Mutating a nanobody against a DUF2218 domain-containing protein

The target is a DUF2218 domain-containing protein from Alphaproteobacteria.

Target sequence: MSANTARTDVKTAHASRYLQQLCKHWSHKAKAEFTPQAGRVVFETWQVEMMAANDTLSVSVTVQNPDEAPRLQQVVAEHLQRFATQETLGFDWRS

Starting nanobody, numbered sequentially along the chain: QVQLVESGGGSVQAGGSLRLSCAASGRTFFIRAMAWFRQAPGKERENVAVIKWLTGSTYYAESVKGRFTISRDNAKNTVYLQMNSLKPEDTAVYYCAAERAIPTPRGGFVREDYWGQGTQVTVSS

Backbone model:
């Protein structure tokens, strides 16, 4: 796994909902392509890939500049947590 | 949906240099990686070089490492292959390829590859 990519598996029964909400939310700021079970959002200098399966939302964040990784991971986590109004999501980013 | 056009091929003496270009058009925003492949007569097509689109990370076949350099110009949606210290063994049709990852209803991504028409490189001894 490259130093430019971090992943987290988020346990949730609502993985597909959050995936779709995030892709739709960012579709006006970036290029997004998704199904209910997989999605990709591409910004100029970074991207997010997601997969929803087995009560898990798998999230990968790839950044052009590794110094931005903690900040961009936090941006993703904060957005997902905002959608998750009825639960607290756990994020454990691994590179 | 992605169209690739190679240019820069031709004939050169051994020890010489050539620079190939591959211009991408269409739905290029979702390209993950671009690559050069080559195929000599009677041989299998082989991967020569790859560049990851977002990070710029590169990979080279051992046979070209140190002599060939892949690079990109994101503003022009173009990838290049600088080929130095060319040998007769490098004679082949060179193909540009682009990789796109497509999200599926089953919860993963499938790879879709796009190919250019190829450009001939001939290295004479």
């Amino acid at each position: 796994m490259s130093a430019n990519t971090a992943r987290t598996d988020v346990k949730t029964a609502h993985a597909s909902r959050y995936l779709q909400q995030l892709c739709k939310h960012w579709s006006h700021k970036a290029k997004a392509e998704f199904t209910p079970q997989a999605g990709r959002v591409v910004f100029e200098t970074w991207q997010v890939e997601m997969m929803a399966a087995n009560d898990t939302l798998s999230v990968s964040v790839t950044v052009q500049n590794p110094d931005e990784a903690p900040r961009l991971q936090q941006v993703v986590a904060e957005h997902l947590q905002r959608f998750a109004t009825q639960e607290t999501l756990g994020f454990d980013w691994r590179s | 949906q992605v169209q690739l056009v190679e240019s820069g091929g031709g004939s050169v003496q051994a020890g010489g240099s050539l620079r190939l270009s591959c211009a991408a058009s269409g739905r290029t925003f979702f390209i993950r990686a671009m690559a050069w492949f080559r195929q000599a007569p009677g041989k299998e097509r082989e991967n020569v070089a790859v560049i990851k689109w977002l990070t710029g990370s590169t990979y080279y076949a051992e046979s070209v490492k140190g002599r060939f350099t892949i690079s990109r110009d994101n503003a022009k949606n173009t990838v290049y292959l600088q080929m130095n210290s060319l040998k007769p063994e490098d004679t082949a049709v060179y193909y540009c390829a682009a990789e796109r990852a497509i999200p599926t209803p089953r919860g993963g991504f499938v790879r879709e590859d796009y190919w250019g028409q190829g450009t001939q490189v001939t290295v004479s001894s």

All structures and binding outcomes here are computed predictions, with no measurements behind them.

1. L54D, G107D and F109Y are together predicted to impair binding severely relative to the starting design, which remains the parent. Binder L54, in CDR2, packs against target T45, W46, Q47 and T62, with a backbone hydrogen bond to Q64. Binder F109, in CDR3, lies on target A38, G39, R40 and E49. The variant has no reliable pose, perhaps because charged or polar groups are costly to bury in these patches.

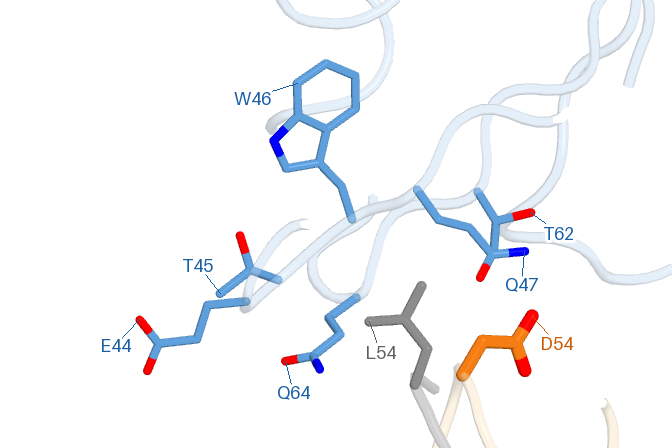
L54D beside target T45, W46, Q47 and T62, with old side chains gray, new ones orange and target residues blue throughout the close-ups. These views use one predicted model apiece and draw its polar contacts as dashes; a bond that most other predictions lack is treated as absent in the text.

2. With L54Y, P103N and F109T, predicted affinity is far lower. In the parent, CDR3 residue P103 rests on target E33, F34 and A38. Asparagine gives up proline's rigid, nonpolar ring, while threonine offers much less surface than phenylalanine. No dependable complex emerges, so the new contacts are unknown and the parent stays.

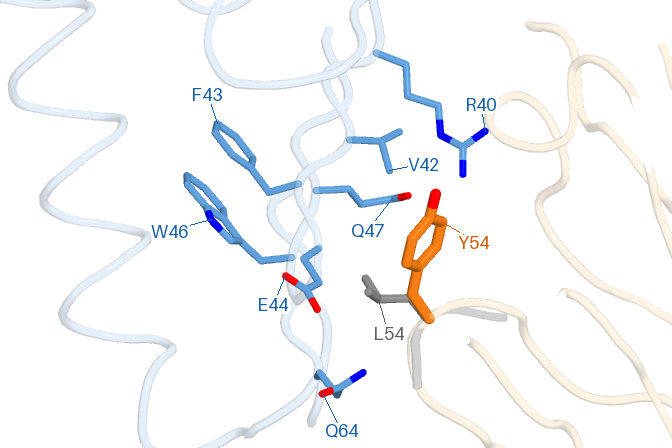
L54Y overlaid on the parent's pose, near target V42, W46 and Q47.

3. F29N, R100K and G107Y underperform badly in silico and are dropped. Binder F29, in CDR1, packs on target K31, and binder R100, in CDR3, forms a salt bridge with target E33. Asparagine lacks a ring to lay against lysine's carbon chain. R100K keeps the charge but changes its reach and hydrogen-bonding geometry. Either could explain why the pose becomes uncertain.

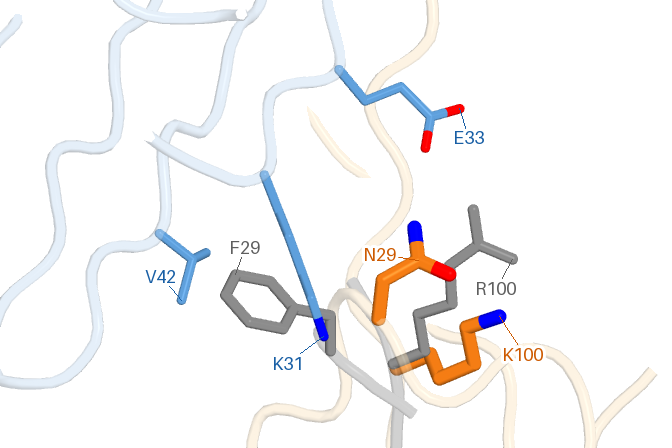
F29N and R100K with target K31, E33 and V42.

4. The combination F30L, R100K and A101Y is computed to be strongly unfavorable, with no trustworthy pose. The parent's F30 covers target K31, A32, E33 and V42 and hydrogen-bonds through its backbone to R40. Leucine may cover this strand surface less well, and tyrosine may crowd a spot where binder A101 only grazes target E33 and R40.

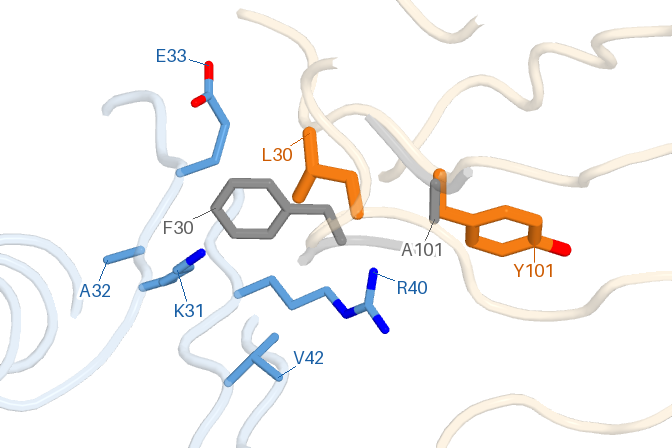
F30L and A101Y with target K31, A32, E33, R40 and V42.

5. T55L, G107T and F109S are predicted to diminish binding sharply. Binder T55 sits against target N4, and G107 just brushes target Q37 and A38. The most drastic chemical change is F109S, which removes the ring lying across the target's strands. That makes it a plausible cause of the unresolved pose, though nothing isolates it.

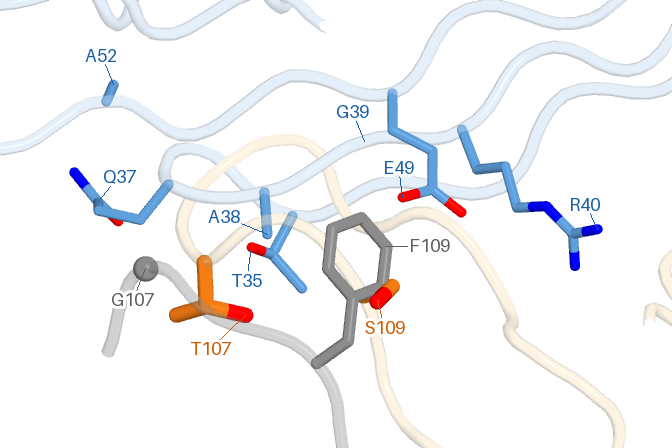
F109S and G107T overlaid on the parent's pose, near target A38, G39, R40 and E49.

6. Predicted affinity is much lower after F30W, I31M and F109V, and no convincing pose is found. Binder I31 has only slight contact with target R40, whereas F30 and F109 both pack broadly. All the replacements are hydrophobic, which suggests that hydrophobicity alone is not enough and that shape matters too.

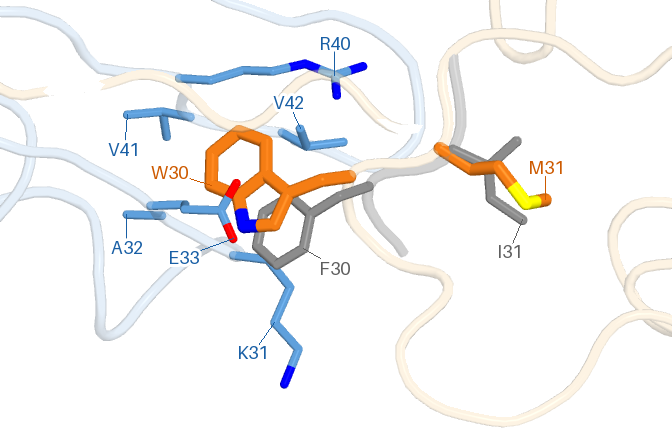
F30W and I31M overlaid on the parent's pose, near target K31, E33, R40 and V42.

7. R32N, L54W and F109I are computed to be highly unfavorable. Binder R32, in CDR1, has mixed surroundings: it forms a salt bridge with target E49 but sits near the like charge of target R40. Asparagine would remove both effects. With two packing residues also replaced and no reliable pose, its own contribution cannot be read.

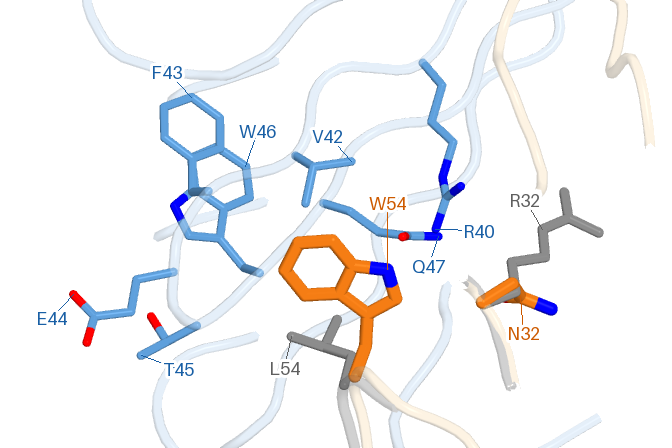
L54W and R32N overlaid on the parent's pose, near target R40, W46 and Q47.

8. A101S, G107R and D113Y leave predicted affinity about the same, so the parent is kept. Binder S101 gains a backbone hydrogen bond to target R40, while binder F30 loses its own to that residue, and the two changes may cancel. Neither R107 nor Y113 of the binder makes lasting contact with the target.

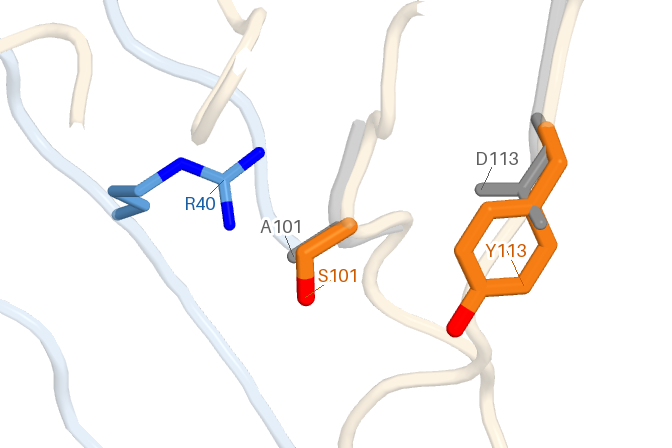
A101S and D113Y, with target R40.

9. R32D, L54E and I102N underperform by a wide margin in silico. Aspartate at binder position 32 might attract target R40, but it could also repel E49. Glutamate brings a charge to the patch that binder L54 packs against, and binder I102 has only a glancing contact with target E33 to lose. The pose is too uncertain to test these ideas.

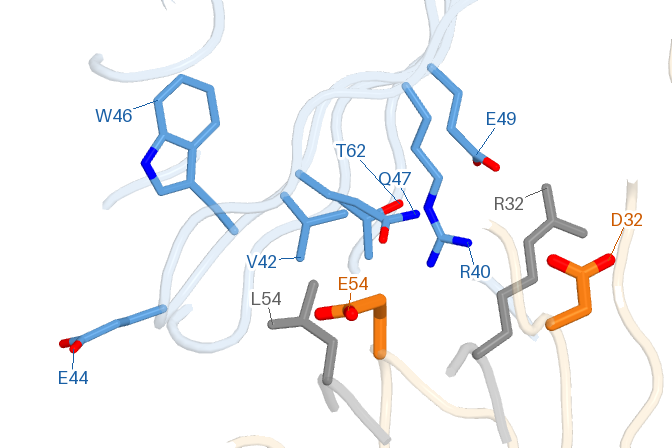
L54E and R32D with target R40, W46, Q47 and E49.

10. F29W, R32Q and D113Y are predicted to improve binding, and this variant becomes the parent. Binder W29 keeps the packing on target K31 and also reaches V42. Binder Q32 trades the salt bridge to target E49 for a hydrogen bond and packs on R40, so a neutral amide plausibly keeps the useful partner without the repulsion. Binder Y113 has no steady contact, and the credit cannot be divided.

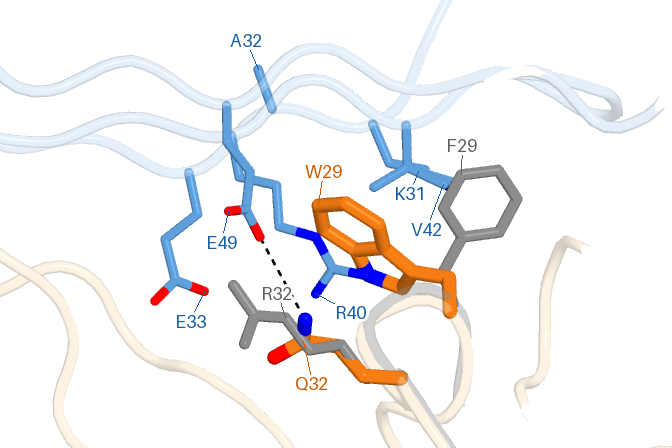
R32Q and F29W with target K31, R40, V42 and E49.

11. Against the new parent, P103R, G107I and G108S are predicted to impair binding greatly. Binder P103 loses its compact ring, and side chains appear at two CDR3 glycines that skim target Q37 and A38, with G108 also near target M51. Proline and glycine strongly influence backbone shape, so an altered loop may explain the lack of a settled pose.

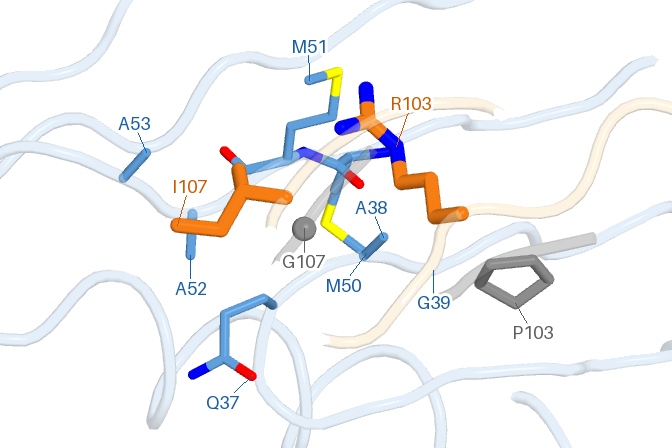
P103R and G107I overlaid on the parent's pose, near target Q37, A38 and M51.

12. E99L, P105N and E112Y, all in CDR3, outperform the parent in silico and are carried forward. Binder P105 only grazes target T35 and Q37, whereas N105 packs on T35, perhaps because the freer backbone lets it settle closer. Binder positions 99 and 112 have no steady contact before or after, so contacts do not explain any part they play.

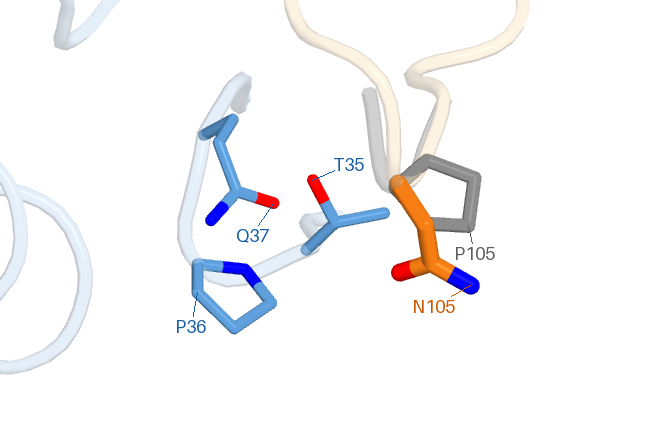
P105N with target T35, P36 and Q37.

13. With T55A, N105Y and G107F, predicted affinity is essentially unchanged, and the round 12 parent stays. Binder A55 still packs on target N4, Y105 extends from target T35 to P36, and F107 makes no lasting contact. Binder L54, however, loses its backbone hydrogen bond to target Q64, which may offset the added packing.

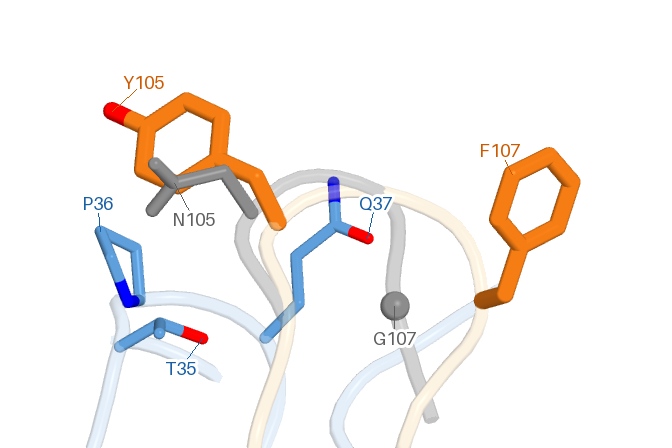
N105Y and G107F with target T35, P36 and Q37.

14. Q32K, G107N and F109I are predicted to diminish binding severely, leaving no credible pose. Lysine returns a positive charge to the binder position beside target R40. Branched isoleucine cannot reproduce the flat face of binder F109, which in this parent also reaches target M51. Both are reasonable suspects.

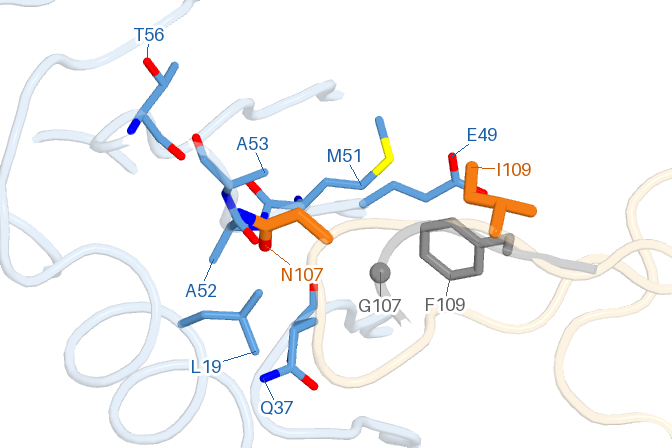
F109I and G107N overlaid on the parent's pose, near target Q37, E49 and M51.

15. Predicted affinity is far lower with W29D, L54N and P103T. Each CDR loses a packing side chain to a more polar one, at the contacts with target K31, W46 and F34 respectively. Aspartate could in principle pair with target K31, but no reliable pose supports that, and the parent is retained.

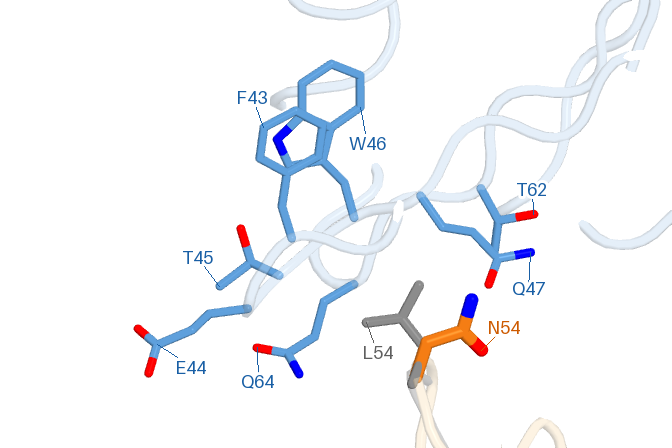
L54N overlaid on the parent's pose, near target T45, W46, Q47 and T62.

16. W29F, Q32W and T55S are computed to be very unfavorable. The starting design holds a pose with F29, and round 13 tolerates a small residue at binder position 55. By inference, the unresolved pose points to Q32W, whose bulky ring may not fit where glutamine meets target R40 and E49.

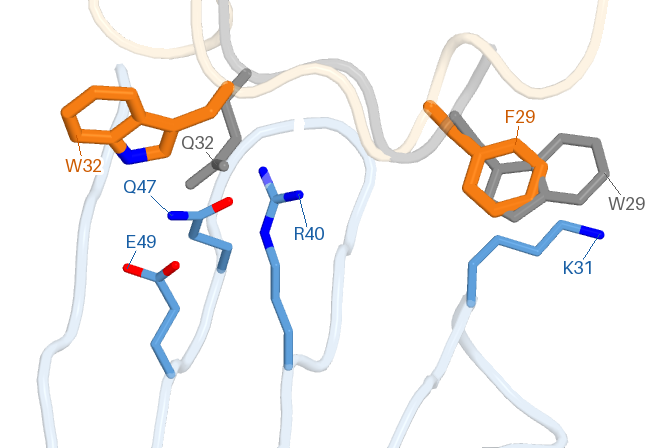
Q32W and W29F with target K31, R40 and E49.

17. L54S, T55Q and F109W underperform heavily in silico, without a dependable pose. Serine removes most of the binder's packing surface against target W46 and its neighbors, and glutamine lengthens the side chain facing target N4. Tryptophan keeps binder position 109 aromatic but may be too large to lie over target A38 and G39.

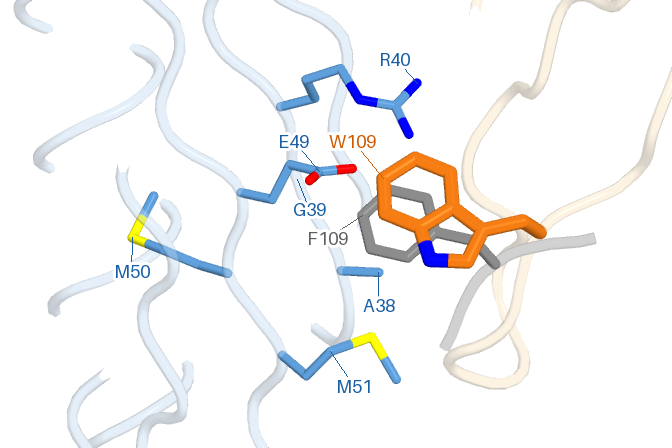
F109W with target A38, G39, R40, E49 and M51.

18. I31Y, L54Y and G108M are predicted to impair binding drastically, and the pose is undetermined. All add bulk: binder position 31 borders target R40, 54 meets target W46 and Q47, and 108 borders target Q37, A38 and M51. Crowding is plausible, although smaller replacements for L54 have accompanied similar losses.

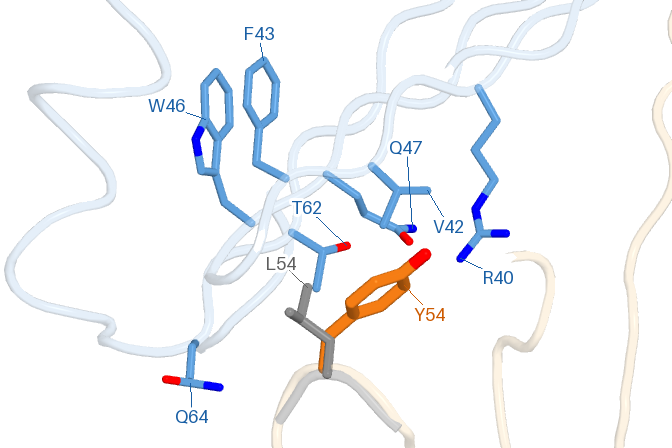
L54Y overlaid on the parent's pose, near target W46, Q47, T62 and Q64.

19. W29F, Q32R and N105P are computed to be unfavorable, a plain but less extreme loss. All three restore starting residues. Binder F29 still packs on target K31, R32 regains both the salt bridge to target E49 and the like-charge approach to R40, and P105 merely grazes target T35 and Q37. This supports W29, Q32 and N105 as a group without ranking them.

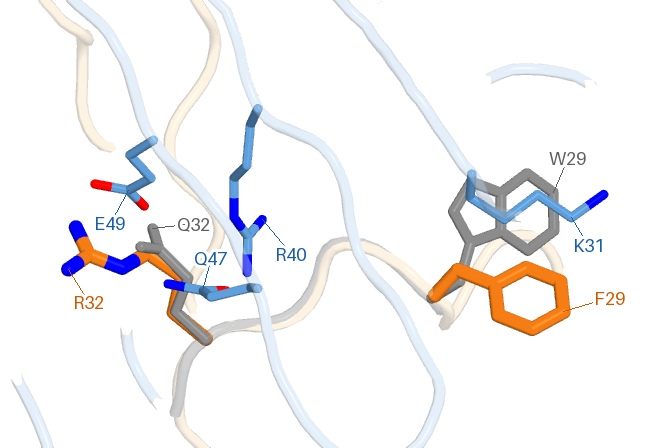
Q32R and W29F with target K31, R40 and E49.

The best design is the round 12 variant, carrying F29W, R32Q, E99L, P105N, E112Y and D113Y. Its predicted affinity is far higher than the starting design's, and its modelled interface is moderately confident.

Final sequence: QVQLVESGGGSVQAGGSLRLSCAASGRTWFIQAMAWFRQAPGKERENVAVIKWLTGSTYYAESVKGRFTISRDNAKNTVYLQMNSLKPEDTAVYYCAALRAIPTNRGGFVRYYYWGQGTQVTVSS

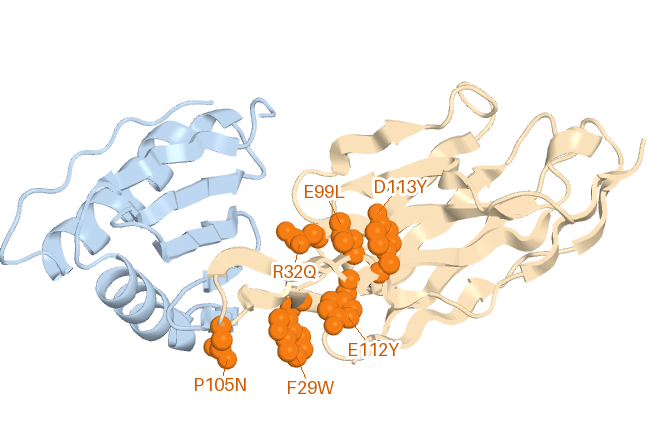
The final complex, with the target pale blue, the binder pale orange and side chains that differ from the start as orange spheres.

The predictions favor keeping the binder's main packing residues: aromatic F30 on target K31 to E33 and V42, aliphatic L54 on target T45 to Q47 and T62, compact P103 on target E33, F34 and A38, and flat F109 on target A38 to R40, E49 and M51. Every variant replacing one of these fares far worse in silico, though always alongside other mutations. The same holds for lysine in place of binder R100, which joins R27 in pairing with target E33.

Around this core, the predictions favor an aromatic residue at binder position 29 against target K31, neutral glutamine at 32 between target R40 and E49, and a small residue at 55 by target N4. At binder position 105, asparagine or tyrosine packs on target T35, beside the backbone hydrogen bond from binder T104. They suggest avoiding charge or bulk at position 32 and any reshaping of the core side chains, while large residues at 107 are tolerated but make no steady contact.